The target is a BAG domain-containing protein, or possibly one domain of it. Its site is mostly helical, mixing a hydrophobic patch with charged side chains and an adjoining loop. The binder is an antibody Fv, with each chain numbered sequentially.

Target: MSEQLEEKKPKFDKEFSAKLFVALDNLALELATVEDENIRKSELYKRAQEVIKILKEIREKTTK

Starting binder: VH: QVQLKESGPGLVAPSQSLSITCTVSGFSLKRSLVHWVRQPPGKGLEWLGVIWGGGDTVYNSALMSRVSISKDNSKSQVFLKMKSLQTDDTAMYYCARASRIGPGTGWALDYWGQGTSVTVSS VL: QAVVTQESALTTSPGETVTLTCRSSTGASLADYTVNWVQEKPDHLFTGLIGGNGARVPGVPARFSGSLIGDKAALTITGAQTEDEAIYFCALRRTFVFVFGGGTKLTVL

Predicted structure:
Amino acid sequence: MSEQLEEKKPKFDKEFSAKLFVALDNLALELATVEDENIRKSELYKRAQEVIKILKEIREKTTK
Amino acid sequence: QVQLKESGPGLVAPSQSLSITCTVSGFSLKRSLVHWVRQPPGKGLEWLGVIWGGGDTVYNSALMSRVSISKDNSKSQVFLKMKSLQTDDTAMYYCARASRIGPGTGWALDYWGQGTSVTVSS
Amino acid sequence: QAVVTQESALTTSPGETVTLTCRSSTGASLADYTVNWVQEKPDHLFTGLIGGNGARVPGVPARFSGSLIGDKAALTITGAQTEDEAIYFCALRRTFVFVFGGGTKLTVL
Repeated sequence: MSEQLEEKKPKFDKEFSAKLFVALDNLALELATVEDENIRKSELYKRAQEVIKILKEIREKTTK
Repeated sequence: QVQLKESGPGLVAPSQSLSITCTVSGFSLKRSLVHWVRQPPGKGLEWLGVIWGGGDTVYNSALMSRVSISKDNSKSQVFLKMKSLQTDDTAMYYCARASRIGPGTGWALDYWGQGTSVTVSS
Repeated sequence: QAVVTQESALTTSPGETVTLTCRSSTGASLADYTVNWVQEKPDHLFTGLIGGNGARVPGVPARFSGSLIGDKAALTITGAQTEDEAIYFCALRRTFVFVFGGGTKLTVL
């Protein structure tokens, strides 16, 4: 019987996840009001929008 | 200065579609979010959806199969469309702006239109 | 699904401090929400008071303040005035979606 120590993962508790949601929500609001067309066409903006899409999916899966 | 005004059909027959126009002034639709909210008679407020400065939308999941929001920045207009209306869609319909207020990145539903009454009846 | 609960009605007097509350009916934490407060006056005149993180909408009197701790959001009016008689809605936001409370009718006598 092998005895292996499980790798201890950082705790992702309710308080930490709430901070993350609020921070990402604020970032999404900043993205929602970007006016510059060159920024809106950029790869940075497209990657940020994929993060927003994931936030929407998480919201749907955790809606109380 | 900042103003939003809804204009809608008033009376709609069951199973028909609803179109409401929100005309805005005093601010840029490119820099603000516009939300749609309704209030059935004697009831609370129900959020319908939002359109972003860049044109992306998010909808109330219970209504998303029936609700569509779009805009025309050059006309300063935001459009709400709903299909397959029933009598329980009778409500006051409002558009409201969300924008950043002051330092510290606070966001608020700061200005609202006066609302437009929609009655769904045979 | 959780309902957002507010007092249905409160009465205060000019000069008094009154606190309106907003919470989930299930007692769930609101820590991953931001909270807006909106005032309704006759006839269907809605205006924003408090935005996310407690910021006041420009032009809103300093007597209005907002807070969110645990499972409760609060709007406090320090030194209520007769013109503060209105219906007050909280609006809880998470990832762009709002859920509104039922509204509190504040009477100032």

At the start, the light-chain CDRs lie against target A18, F21, V22, D25, A28, L29, K56 and R59, while the heavy-chain CDRs cover the stretch from target L29 to E35 in the loop. All structures and effects here come from computation, not experiment.

## Design 1: light 97

If the binder undergoes light V97P, its complex with the target is predicted to form less readily. The valine, in CDR-L3, packs against target R59. The mutant cannot be placed reliably, but proline restricts the backbone and may distort this loop.

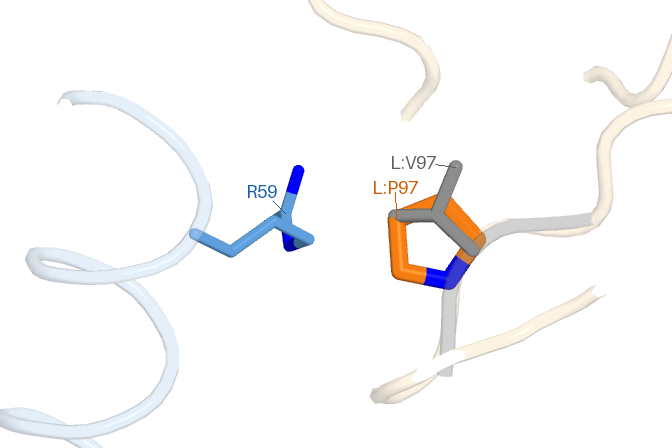
Light V97P laid onto the earlier pose near target R59, with the old side chain gray, the new one orange and target residues blue. Throughout, dashed lines are the polar contacts of just the one model drawn; some don't hold up in repeat predictions, and the text doesn't count them.

## Design 2: heavy 58, light 93

Heavy V58Y and light R93A, when placed in the current lead, leave predicted binding about where it was. Heavy V58 only grazes target K56 and R59, whereas light R93 forms a salt bridge with target D25 and packs on L29. Alanine cannot keep that bridge, suggesting it is dispensable, though the new pose is uncertain.

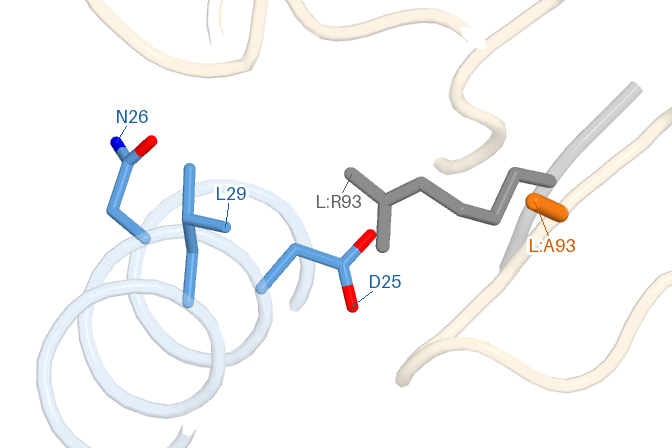
Light R93A with target D25, N26 and L29.

## Design 3: heavy 30, light 96

For heavy K30L with light F96Y, predicted binding is steady. Heavy K30 rests on target E35, and light F96 sits among target A28, L29, I52 and K56. Tyrosine retains the aromatic ring, which may explain the tolerance, but there is no dependable pose to check.

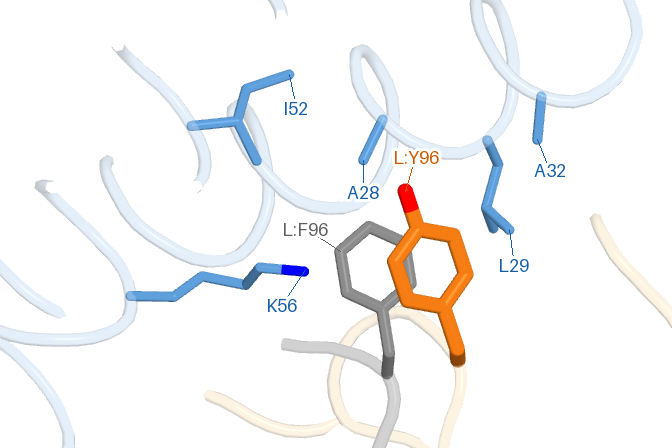
Light F96Y among target A28, L29, A32, I52 and K56.

## Design 4: light 31 and 96

We try light A31V with light F96H; binding drops, per the model. Light A31 only brushes target A18 and V22. A polar histidine may suit the largely hydrophobic surroundings of light F96 poorly, but the pose is unresolved and either mutation could be responsible.

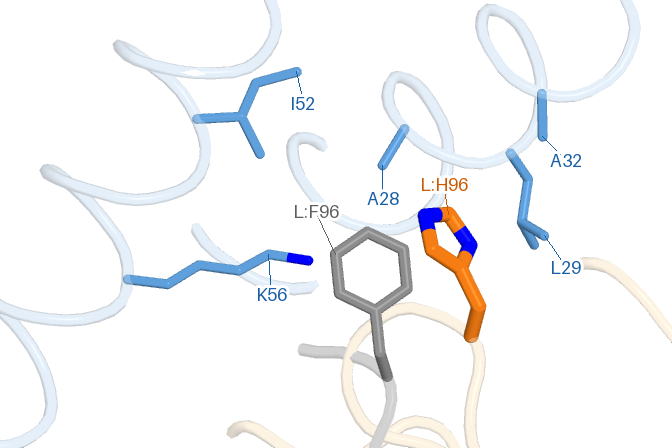
Light F96H among target A28, L29, A32, I52 and K56.

## Design 5: light 32

In CDR-L1, light D32N weakens predicted binding. The aspartate packs on target A18 and F21, and asparagine keeps its size while removing its charge. Those contacts do not explain the loss, and the mutant has no trustworthy pose.

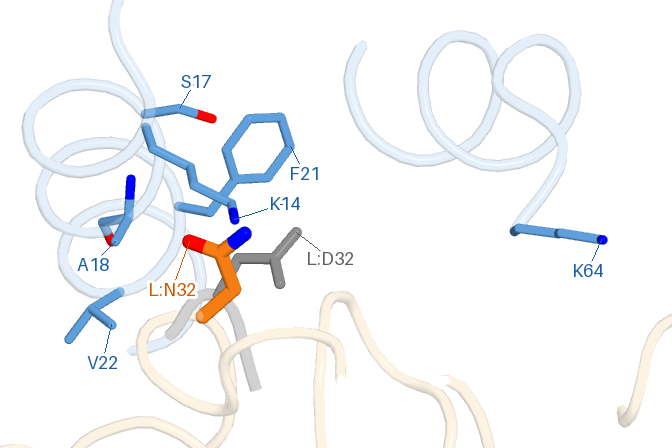
Light D32N near target A18, F21, V22 and K64.

## Design 6: light 32 and 33

If the binder takes light D32G and light Y33S, the complex is expected to form about as readily. These remove the side chain lying on target A18 and F21 and a ring that skims target V22 and K64. The pose is uncertain, but the result argues against a strict need for charge at light 32.

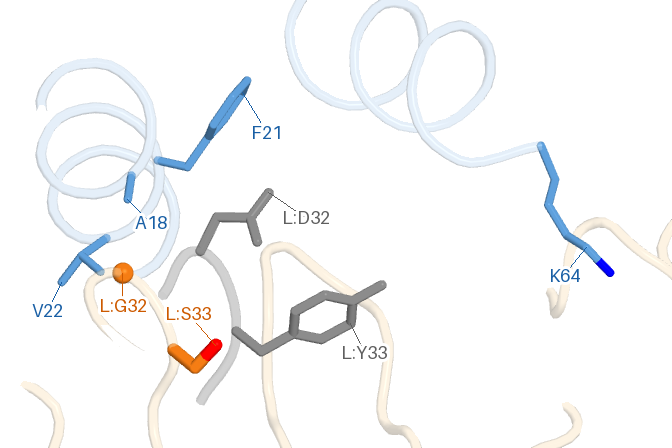
Light D32G and Y33S near target A18, F21, V22 and K64.

## Design 7: heavy 30, light 93

Heavy K30W and light R93W, introduced together, leave modelled binding essentially unchanged. Bulky rings replace the positive side chains beside target E35 and D25. Where the rings settle is unclear, but both positions appear permissive. The starting binder remains the current lead.

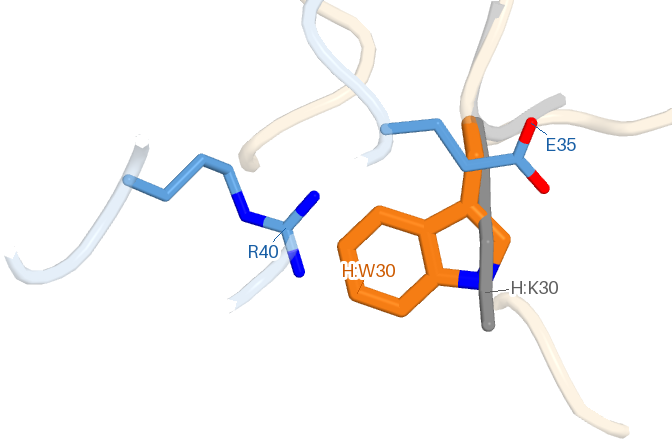
Heavy K30W near target E35 and R40.

## Design 8: heavy 105, light 93 and 95

For heavy T105G, light R93Y and light T95N, predicted binding is higher, and this becomes the current lead. Heavy 105, previously without a steady contact, now grazes target N26. Light Y93 gives up the salt bridge but packs on target D25 and L29.

Light N95 keeps the backbone hydrogen bond to target D25, trading the threonine's contacts with L55 and R59 for packing and a hydrogen bond with K56. An amide is a good partner for lysine, though no single mutation can be credited.

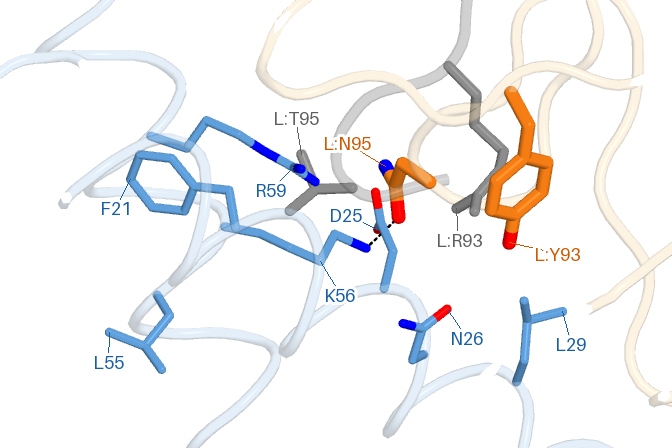
Light T95N and R93Y near target D25, L29, K56 and R59.

## Design 9: light 31

We try light A31R; modelled binding holds steady. Where alanine barely reaches target A18 and V22, arginine packs on E15 and A18. It forms no salt bridge, and this extra peripheral contact seems to add little, so it is not kept.

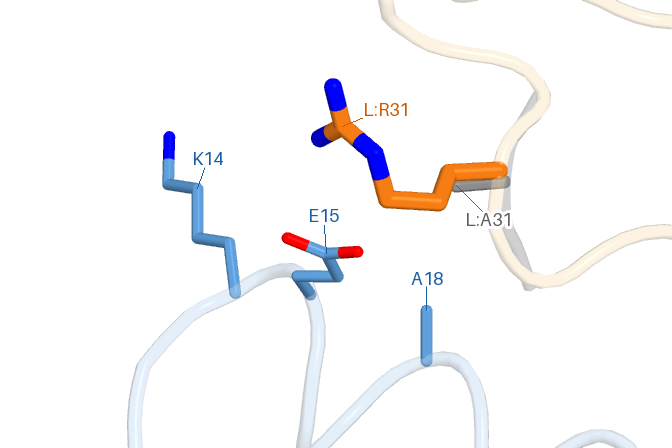
Light A31R near target K14, E15 and A18.

## Design 10: heavy 53

In CDR-H2, heavy G53A leaves predicted binding as is. The backbone-to-backbone hydrogen bond with target A32 survives, and the new methyl packs on target T33. There seems to be room for it but no reward, and glycine stays.

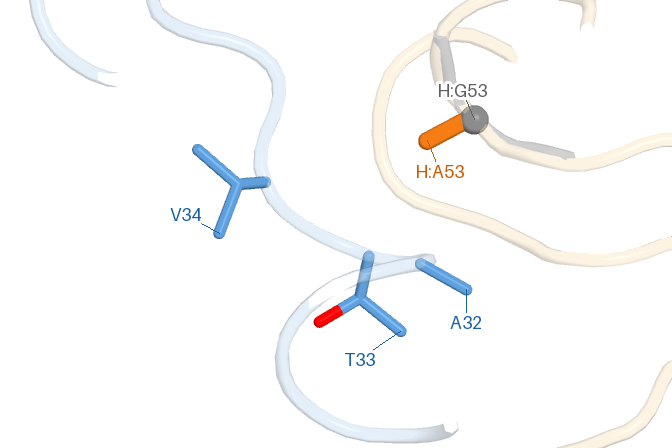
Heavy G53A beside target A32, T33 and V34.

## Design 11: light 34, 93 and 96

If the current lead undergoes light T34S, Y93R and F96G, the complex is predicted to form about as readily. Light 34 loses its packing on target V22, while light R93 stays on L29 and swaps D25 packing for a hydrogen bond to N26. Glycine at light 96 abandons target A28, L29 and A32, just brushing D25, and light N95 loses its bond to K56.

Meanwhile heavy W52 gains packing on target A28 and L31, and heavy D56 bonds to target Q49, which may compensate. These mutations are not carried forward.

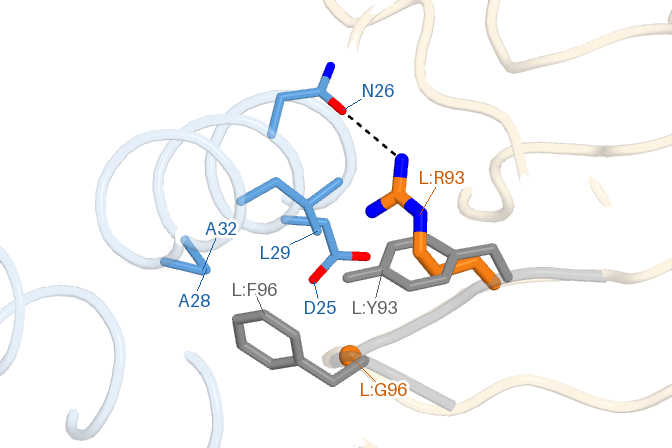
Light Y93R and F96G near target D25, N26, A28, L29 and A32.

## Design 12: heavy 33, light 32

Heavy L33I and light D32A, when placed in the current lead, shift predicted binding unfavorably. In that lead, heavy L33 packs on target T33 and light D32 on target A18. Branching nearer the backbone or losing the aspartate could matter, but nothing separates the two, and no reliable pose emerges.

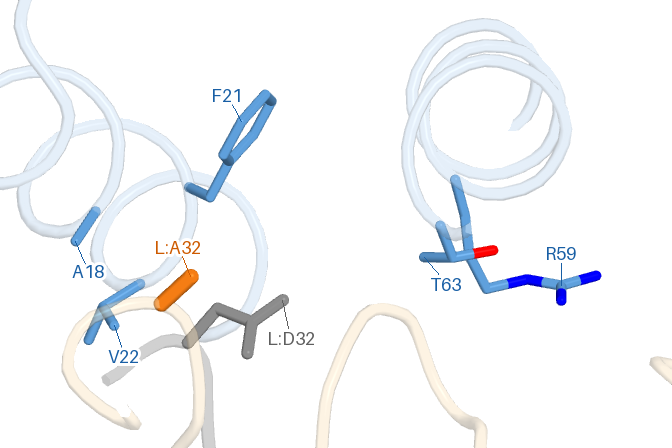
Light D32A near target A18, F21, V22 and R59.

## Design 13: heavy 31 and 53

For heavy R31L with heavy G53S, computed binding is lower. Leucine cannot keep the arginine's salt bridge to target E35, and serine adds a hydroxyl where the binder's backbone bonds to target A32. Without a credible pose, the cause stays open.

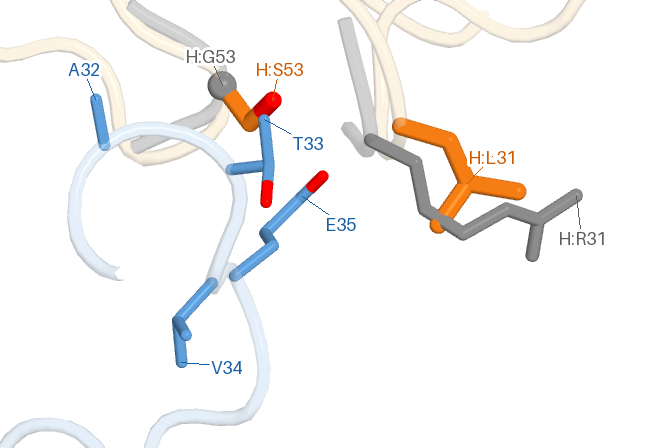
Heavy G53S and R31L along target A32, T33, V34 and E35.

## Design 14: heavy 31

We try heavy R31S alone; binding rises, per the model, giving a new current lead. Packing and a salt bridge with target E35 give way to glancing contact with T33 and E35. The contacts do not explain the gain, though a small polar residue may fit beside the target's loop more easily. Losing the bridge is therefore unlikely to account for the previous design's drop by itself.

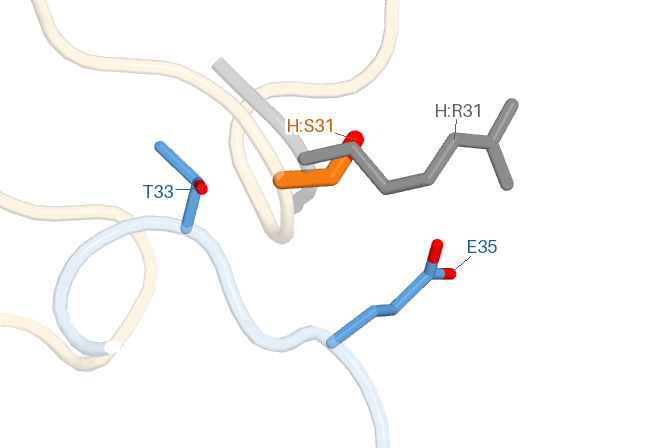
Heavy R31S beside target T33 and E35.

## Design 15: heavy 52

Back in CDR-H2, heavy W52L strengthens predicted binding and is carried forward. Both side chains pack on target A32. The contact is unchanged, so I can only infer that this small alanine is covered well enough without a bulky indole.

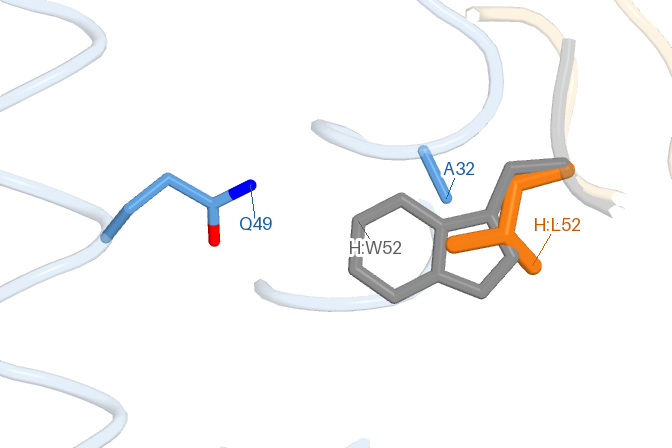
Heavy W52L near target A32 and Q49.

## Design 16: heavy 52, light 31 and 94

If the binder takes heavy L52M, light A31V and light R94Y, the complex is expected to form less readily. Heavy M52 still packs on target A32, light V31 packs on A18, and light D32 gains contact with R59. Light Y94 stays against target R59, removing a like-charge repulsion but also the salt bridge to E60. That lost bridge is a plausible cost, although light A31V also appears in an earlier unfavorable design.

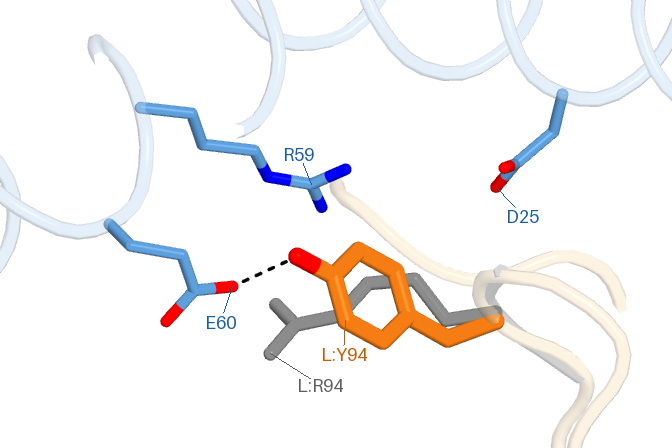
Light R94Y near target D25, R59 and E60.

## Design 17: heavy 52, light 93

Heavy L52Q and light Y93R, when placed in the current lead, shift predicted binding favorably, and both are kept. Glutamine still packs on target A32. The restored arginine stays on target L29 while making a salt bridge to D25 and a hydrogen bond to N26.

Elsewhere, heavy L33 reaches target L29, and light D32 packs on F21 and forms a salt bridge with R59, while light R94 and N95 lose their packing on R59 and K56. The richer polar network may explain the gain, but neither mutation is isolated.

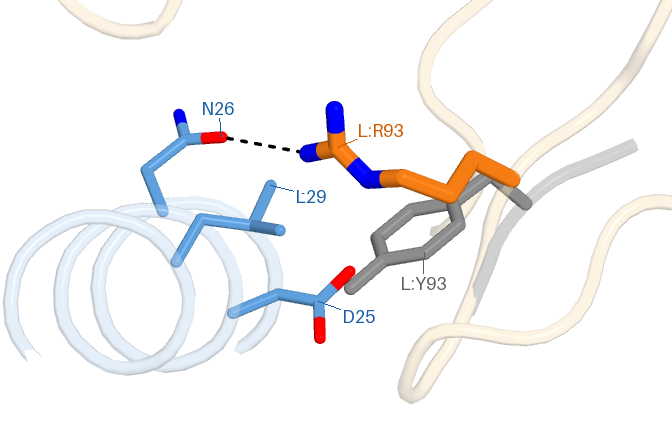
Light Y93R with target D25, N26 and L29.

## What the target wants

Design 17 is the best overall, predicted to bind far better than the start, with a moderately confident interface. It carries heavy R31S, W52Q and T105G and light T95N.

Final binder: VH: QVQLKESGPGLVAPSQSLSITCTVSGFSLKSSLVHWVRQPPGKGLEWLGVIQGGGDTVYNSALMSRVSISKDNSKSQVFLKMKSLQTDDTAMYYCARASRIGPGGGWALDYWGQGTSVTVSS VL: QAVVTQESALTTSPGETVTLTCRSSTGASLADYTVNWVQEKPDHLFTGLIGGNGARVPGVPARFSGSLIGDKAALTITGAQTEDEAIYFCALRRNFVFVFGGGTKLTVL

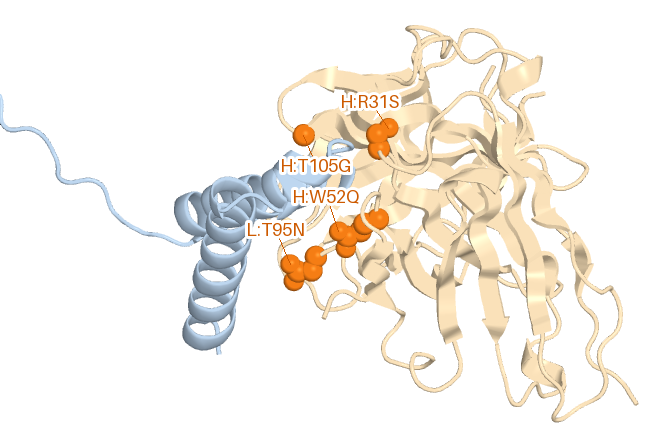
The whole final complex, with the target pale blue, the binder pale orange and side chains that differ from the start as orange spheres.

The predictions favor covering the patch around target L29, A32 and T33 with hydrophobic side chains, here heavy L33, heavy W107 and light F96, while the backbone of heavy G53 bonds to A32. Around this patch sit complementary charges: heavy R100 with target E30, light R93 with D25, light R94 with E60 and light D32 with R59. Light N95 adds hydrogen bonds to target D25 and K56. Not all are essential, since light 93 tolerates varied replacements, and heavy R100 and W107 are untested.

The clearest predicted gains come from trimming bulk: serine at heavy 31, and a medium-sized side chain in place of tryptophan at heavy 52. The models disfavor proline at light 97 and asparagine at light 32. Light A31V, D32A, F96H and R94Y, and heavy R31L, L33I, L52M and G53S, appear only in unfavorable combinations, so they warrant caution without individual blame.